# Shaping a minibinder against Csm3

The starting design is a 66-residue, three-helix minibinder against the CRISPR system Cms endoribonuclease Csm3. Helix 1 lies across a hydrophobic patch edged with aspartates, while helix 2 meets neighbouring loops.

Target sequence: MQLSGYKTIDGLIEVITGLHIGGSSTIIEIGGKDNPVIKHPVTNEPYIPGSSLKGKMRSLLEWKLQLIDTRGKVDGRENKDFGEVHKYRGIGCKEKDCPICVIFGTSADNAELGPTRLVVRDAFLYDKYREELKKNPDWSPFNLTEAKWENSINRITAKANPRNLERIITGAKFFFKMSYRVFNRGSTDGKGNNDCGDEGLFNFVLDGLRLIEKDVLGGAGSRGCGQVQFKILHNGAFKNLDSVSSADFPTVL

Starting design: HSEAEIRKLNTRLMKMVVLGVVDDEDVEFLKDMFPKYLENGGSSGISEEEIDRMFDLYEKYKKKYQ

Co-folded model of the target and the binder:
């Protein structure tokens, strides 16, 4: 198994409807808001963790392909794999030939898939977007988020329980970077250009991003949060995701 | 059909389903096949008739995918 090179995807994530990616479990960050957005500890800017982007891509691909076990009972007994990915409780499958586990990785011991193909970096505020915002002398990172007040109703007392949900504002732009490792894995043509090898599996990465555009990123999607659009940097210009294909991403050593 | 050919077939059909180029009726069949393939670590849990149908579906849709 030999590394042939890398494909890279750089681009923008633009927030279309308020984006909520939950903060860490640190008590200090939670004290000011009920549901805070994750922020960089030095800049206080919200950001999109690479794990959140990668995890959403994986989840949507798995649901589309029916790879998550939704059976409550099997043979009259509780299904221990209910809600688990590939029957292994969210750790992924051990099978050598699972495209999803090859691309996104597996925690299963004895999996002989080689290194994880896809690496997704944290997406930080796009520099040109930040420069435009700083033209307003009153701007600060706190202007990148808003509070959405929601009420729960006690059905007995009819009293509202106000709660706030912090969201990244519409129009916010984050620069994302992905790296995809291409190995000469299982090539029968000896050139590694197999539509089912690492070169061909890259199409699932693009499709994962397309699925996010049709769905949502982050939490509270059922409450109108998390619609995003991707713009892909190609030949010095940002292009819509639907205007690129795997041929636009050469493998480079 | 060899196991290597069936592996490629399964991967190609997964791509086609994700892309949305496969008719709903055929998607329902393929969604039953994908977990069977992964659960058994290959084609051993899939009948010869089911494998033949998977190959027929690949031929049906491959021009839309390519």
């Amino acid at each position: 198994m030999q590394l042939s090179g890398y494909k890279t995807i750089d681009g923008l994530i633009e927030v279309i409807t308020g984006l909520h990616i939950g903060g860490s479990s640190t008590i200090i960050e939670i004290g000011g808001k009920d549901n805070p957005v994750i922020k960089h500890p030095v800049t206080n800017e919200p950001y999109i963790p690479g794990s959140s982007l990668k995890g959403k891509m994986r989840s949507l691909l798995e649901w589309k392909l029916q790879l998550i076990d939704t059976r409550g009972k099997v043979d009259g007994r509780e299904n221990k794999d209910f809600g688990e990915v590939h029957k292994y409780r969210g750790i992924g499958c051990k099978e050598k030939d699972c495209p999803i586990c090859v691309i996104f990785g597996t925690s299963a011991d004895n999996a002989e898939l080689g290194p994880t193909r896809l690496v997704v970096r944290d997406a930080f505020l796009y520099d040109k977007y930040r420069e435009e915002l700083k033209k307003n002398p009153d701007w600060s990172p706190f202007n990148l988020t808003e509070a959405k007040w929601e009420n729960s109703i006690n059905r007995i007392t009819a009293k509202a329980n106000p709660r706030n949900l912090e969201r990244i504002i519409t129009g916010a732009k984050f620069f994302f970077k992905m790296s995809y490792r291409v190995f000469n894995r299982g090539s029968t043509d000896g050139k590694g250009n197999n539509d089912c090898g690492d070169e061909g599996l890259f199409n699932f990465v693009l499709d994962g991003l397309r699925l996010i555009e049709k769905d949502v990123l982050g939490g509270a999607g059922s409450r109108g949060c998390g619609q995003v659009q991707f713009k892909i940097l190609h030949n010095g210009a940002f292009k819509n995701l639907d205007s690129v294909s795997s041929a636009d991403f050469p493998t480079v050593l | 059909h060899s196991e290597a050919e069936i592996r490629k077939l399964n991967t190609r059909l997964m791509k086609m389903v994700v892309l949305g180029v496969v008719d709903d009726e055929d998607v329902e069949f393929l969604k039953d096949m994908f977990p069977k393939y992964l659960e058994n670590g290959g084609s051993s849990g899939i009948s010869e008739e089911e494998i033949d149908r998977m190959f027929d579906l690949y031929e049906k849709y491959k021009k839309k995918y390519q």

All structures and binding effects here are computed, not measured, and may be mistaken. Each trial alters the working design, the best so far. Residues belong to the binder unless marked as the target's.

## Trial 1: L38→K

Q: L38, on helix 2, rests against target L67 and C98. What happens to binding with L38→K?

A: Predicted binding drops sharply, with no reliable placement. Lysine's charge probably suits these nonpolar neighbours poorly.

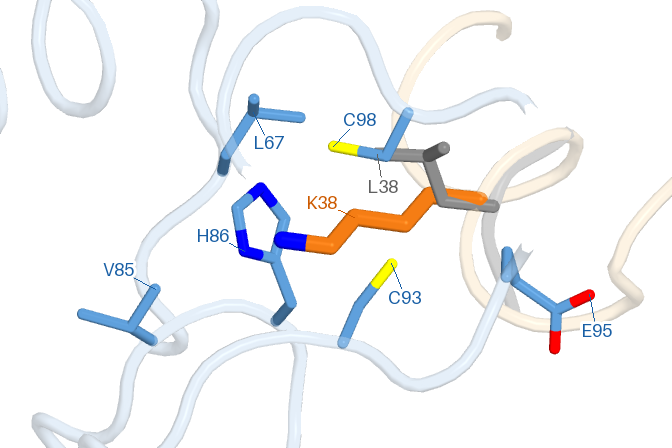
L38→K overlaid near target L67, H86 and C98, with the old side chain gray, the new orange and target residues blue. The close-ups each come from a single predicted structure, whose polar contacts are dashed; only those that persist from model to model count as bonds in the text.

## Trial 2: A4→E + D32→T

Q: A4 on helix 1 has no steady contact, and D32 on helix 2 grazes target Q66. What does A4→E + D32→T do?

A: It greatly strengthens predicted binding, and both substitutions are kept. E4 just reaches target D189, T32 has no lasting partner, and K31 loses its backbone hydrogen bond to target Q66. These contacts do not explain the gain.

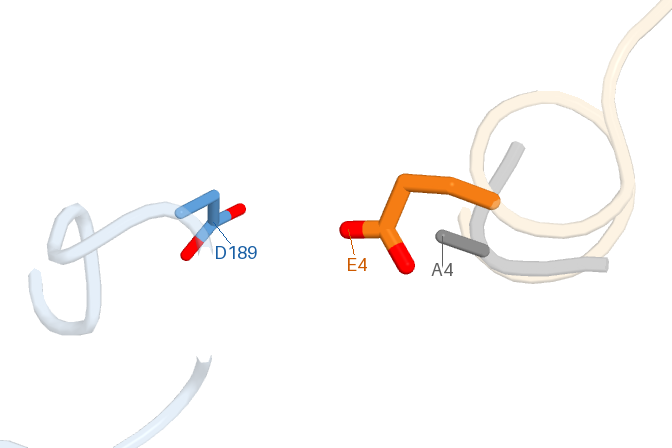
A4→E beside target D189.

## Trial 3: R12→E + G41→H

Q: R12 on helix 1 salt-bridges target D195 and touches target C196; loop residue G41 brushes target K94. Is R12→E + G41→H worth synthesizing for tighter binding?

A: No, it is predicted to bind far worse, without a dependable pose. Repulsion between E12 and target D195 is plausible, though H41 may contribute.

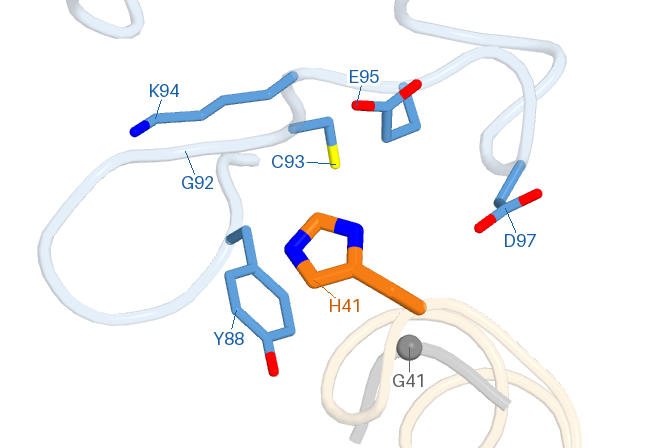
G41→H near target Y88, K94 and E95.

## Trial 4: P35→S

Q: P35, on helix 2, lightly touches target Q66 and L67. Does P35→S hurt binding?

A: Yes, predicted binding suffers badly, and placement becomes uncertain. Such light contacts explain little; proline may instead set the local backbone shape.

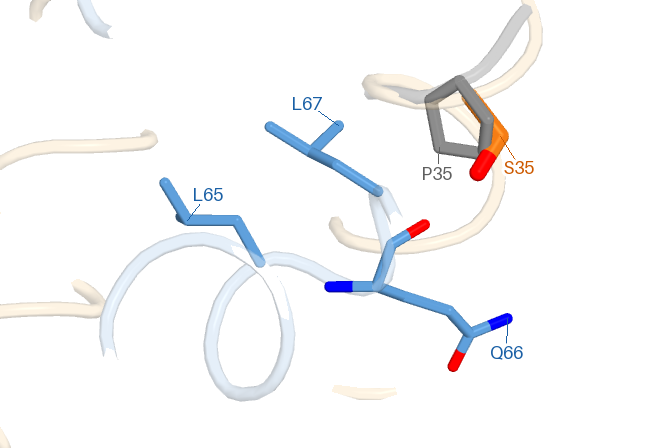
P35→S overlaid near target L65, Q66 and L67.

## Trial 5: Y65→R

Q: Y65, on helix 3, skims target D195. What happens if I introduce Y65→R?

A: Predicted binding decreases greatly. R65 finds no steady partner. L19 gains contact with target N203 and K31 regains its bond to target Q66, but K15 loses its bond to target G200 and V18 leaves target L61. Helix 1 may sit less well.

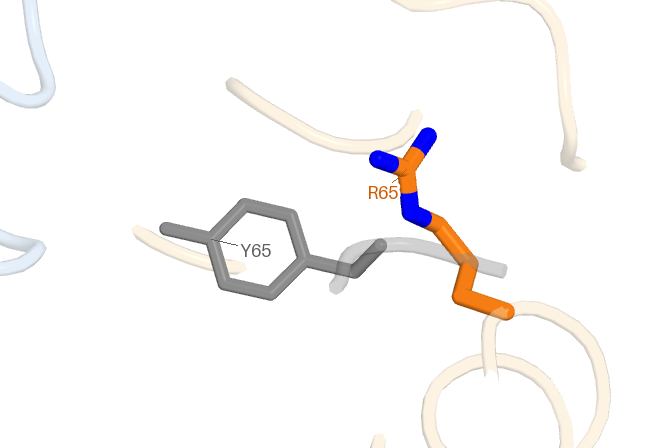
Y65→R, with the old binder laid onto the new pose and no target residue close enough to draw.

## Trial 6: L19→K

Q: L19, on helix 1, just reaches target D207. What does L19→K do to binding?

A: It severely weakens predicted binding, leaving no trustworthy pose. The contacts offer no explanation, since the nearby aspartate might seem to suit lysine.

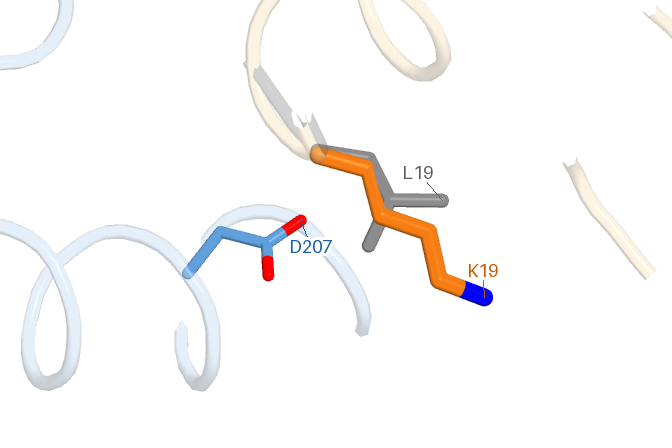
L19→K overlaid near target D207.

## Trial 7: P35→D

Q: P35 sits at the fringe of target Q66 and L67. Is P35→D worth making?

A: No, it is expected to bind far worse and has no settled placement. Aspartate fares like serine, consistent with a role for proline's rigid ring.

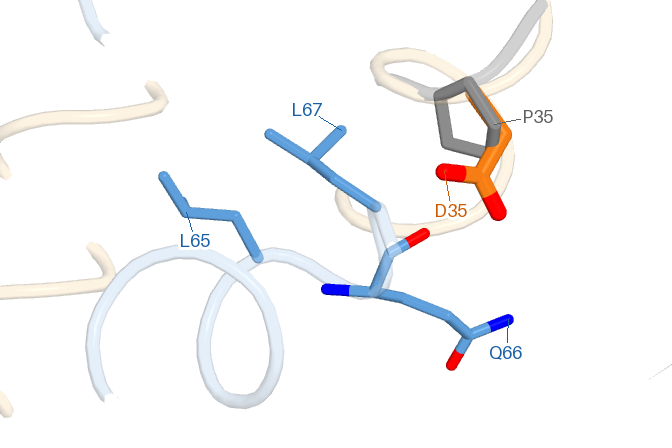
P35→D overlaid near target L65, Q66 and L67.

## Trial 8: R12→G + P35→I + E39→Q

Q: R12 pairs with target D195, P35 brushes target Q66 and L67, and E39 on helix 2 salt-bridges target R89. Does R12→G + P35→I + E39→Q hurt binding?

A: Yes, modelled binding suffers heavily, and the pose is unreliable. Two salt-bridging side chains and the proline go together, so the blame cannot be divided.

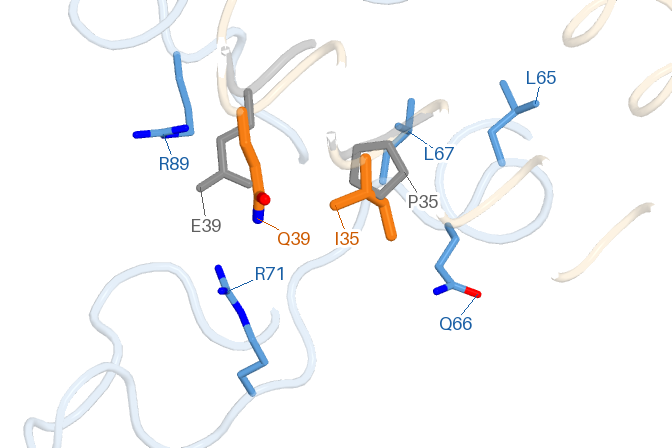
E39→Q and P35→I overlaid near target Q66, L67, R71 and R89.

## Trial 9: R7→Y

Q: R7, on helix 1, forms a salt bridge with target D97. What happens with R7→Y?

A: Computed binding falls steeply, with no clear placement. Neutral tyrosine presumably cannot replace the charge pairing.

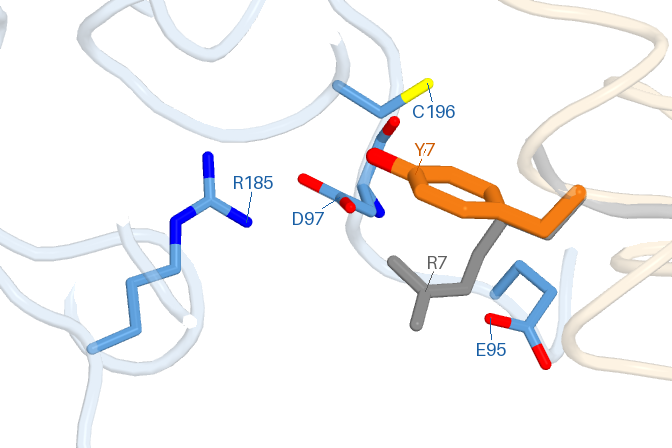
R7→Y overlaid near target E95, D97 and R185.

## Trial 10: K15→R

Q: K15, on helix 1, hydrogen-bonds to the target backbone at D195 and G200 and lies against target L201 and F204. What does K15→R do?

A: It strengthens predicted binding and joins the working design. R15 trades the backbone bonds for a salt bridge to target D207, resting on target N203 and F204. That pairing may outweigh the like charges now close by: R15 with target R210, and R7 with target R185.

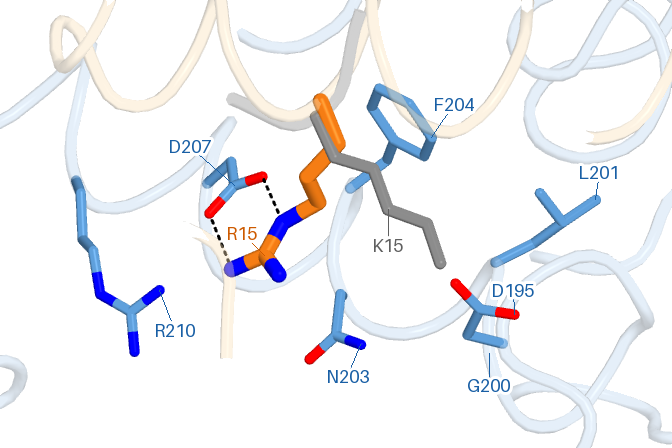
K15→R among target N203, F204, D207 and R210.

## Trial 11: R12→Y

Q: R12 still pairs with target D195 and touches target C196. Is R12→Y worth synthesizing?

A: No, predicted binding is far worse. Y12 only grazes target D195, and Y65 loses a hydrogen bond to that residue. This single substitution suggests that the salt bridge matters.

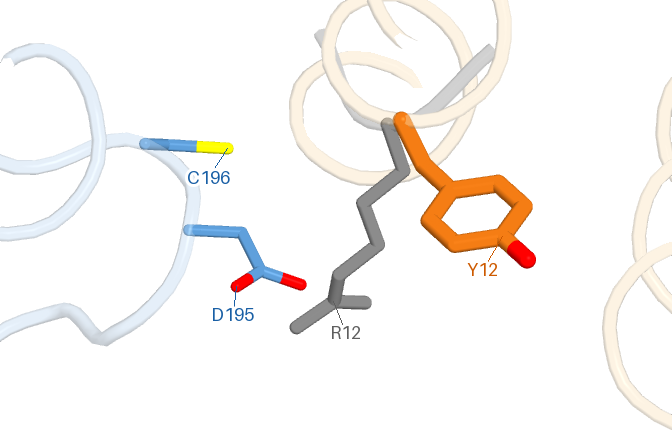
R12→Y beside target D195 and C196.

## Trial 12: L38→H

Q: L38 now nestles against target L67, H86 and C98. Before I order L38→H, does it hurt binding?

A: No, it is predicted to help, and it is kept. H38 retains those contacts, adds target C93 and E95, and forms a backbone-to-backbone hydrogen bond with target K94. Elsewhere, K8 salt-bridges target D189, P35 settles against target Q66, and Y37 meets target E95. A flat, mostly neutral ring may fit this partly polar pocket better than leucine or lysine.

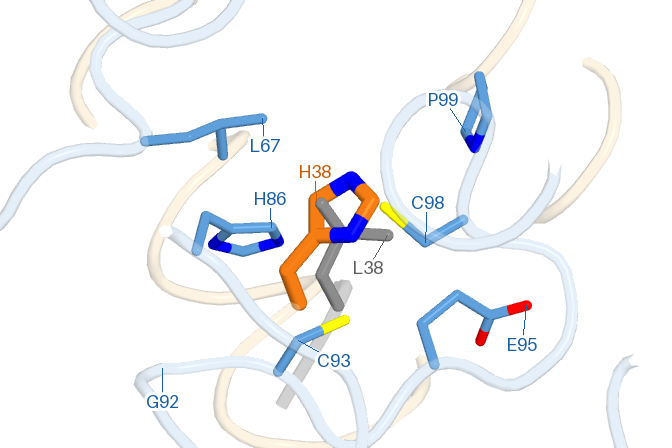
L38→H among target L67, H86, C93, E95 and C98.

## Trial 13: M14→L

Q: M14, on helix 1, presses against target L65, P99 and F204. What happens with M14→L?

A: Predicted binding decreases sharply, and no convincing pose emerges. Leucine is also hydrophobic, so its shorter, branched shape is the likely problem.

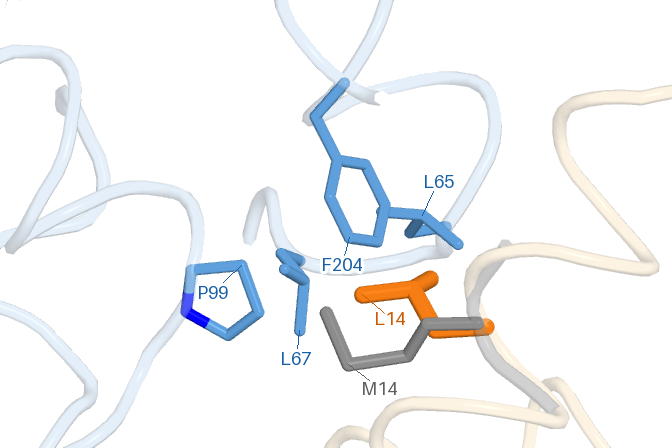
M14→L overlaid near target L65, P99 and F204.

## Trial 14: R7→L + K8→L

Q: R7 pairs with target D97, while K8 pairs with target D189 and touches target C196. What does R7→L + K8→L do?

A: It greatly weakens modelled binding, leaving placement uncertain. Removing two positive charges beside acidic loops is the probable cause, though their shares are unknown.

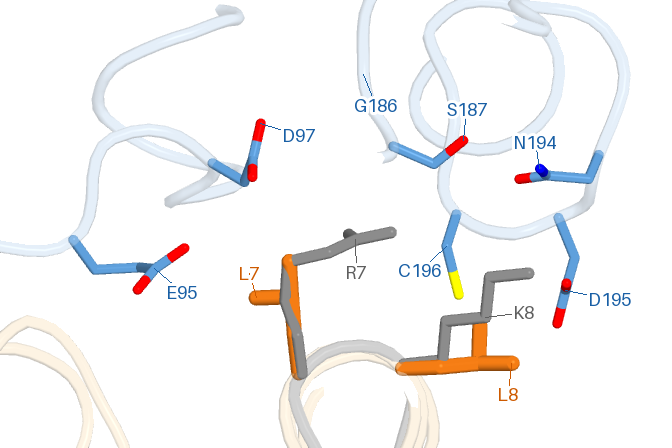
R7→L and K8→L overlaid near target D97, D195 and C196.

## Trial 15: V18→N + H38→L

Q: V18 on helix 1 contacts target L61, L65 and D207, and H38 fills the pocket by target H86. Is V18→N + H38→L worth making?

A: No, it is expected to bind far worse, with no reliable pose. Earlier working designs tolerate L38, so polar N18 on the hydrophobic patch is the stronger suspect, although it is not tested alone.

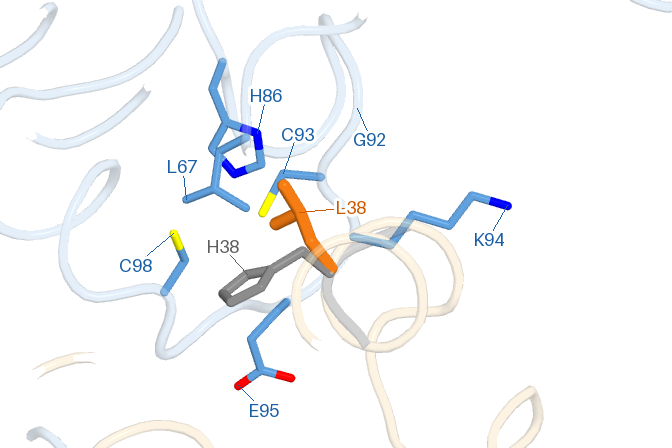
H38→L overlaid near target L67, H86 and C98.

## Trial 16: E4→A + V18→N + H38→I

Q: E4 now hydrogen-bonds to target T188, V18 covers target L61 and L65, and H38 occupies its pocket. Does E4→A + V18→N + H38→I hurt binding?

A: Yes, predicted binding suffers greatly, and placement is unresolved. N18 is again suspect, but losing the glutamate or histidine could also matter.

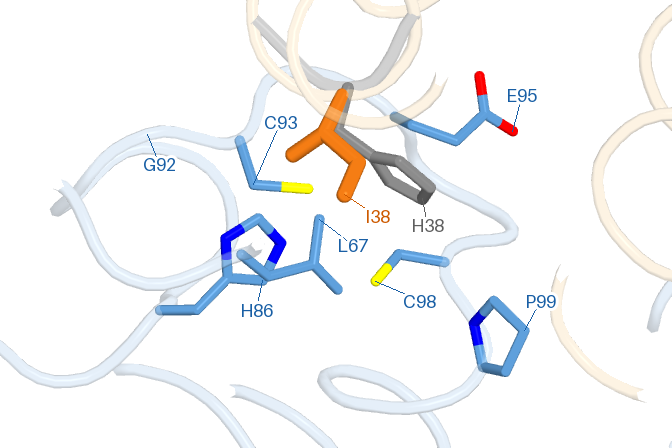
H38→I overlaid near target L67, H86 and C98.

## Trial 17: R15→K + L19→A + K31→R

Q: R15 salt-bridges target D207, L19 brushes that aspartate, and K31 on helix 2 leans on target Q66. What happens with R15→K + L19→A + K31→R?

A: Predicted binding increases, and all three are kept. K15 recovers its bonds to the target backbone at D195 and G200, A19 skims target D207, and R31 hydrogen-bonds to target Q66 and the backbone of target W63 and K64. V17 gains target K64, V18 gains target F204, and Y65 switches its hydrogen bond from target D195 to target N203. R31's bonds may help, but no substitution can be credited alone.

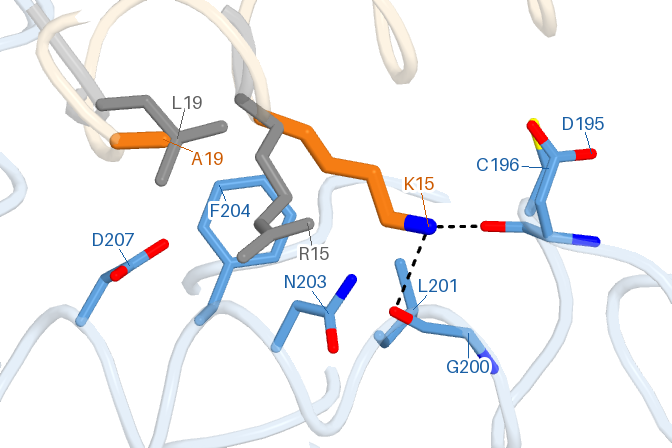
R15→K and L19→A near target D195, G200, F204 and D207.

## What Csm3 wants from a binder

The design from trial 17 is the overall best, with a confidently modelled interface and far better predicted binding than the start.

Final design: HSEEEIRKLNTRLMKMVVAGVVDDEDVEFLRTMFPKYHENGGSSGISEEEIDRMFDLYEKYKKKYQ

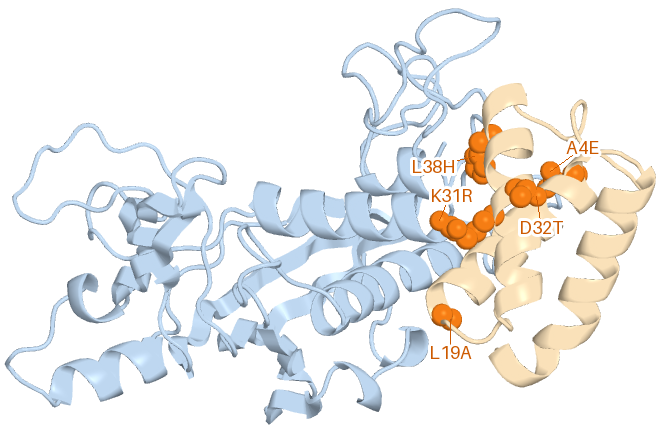
The final complex, with the target pale blue, the binder pale orange and side chains that differ from the start as orange spheres.

The predictions favor a hydrophobic centre, with M14, V17, V18 and F34 gathered around target L65, and M14 and V18 also reaching target F204. Along helix 1 they favor positive side chains: R7 for target D97, R12 for target D195, and lysine or arginine at 15. Arginine does better there as a lone substitution, although the best design carries lysine.

On helix 2, they favor proline at 35 and histidine at 38. E4 with T32, and A19 with K15 and R31, are supported only as groups. Y65 on helix 3 is worth retaining despite its sparse contacts.

They disfavor removing the arginines at 7 or 12, leucine at 14, lysine at 19 or 38, arginine at 65, and probably a polar side chain at 18.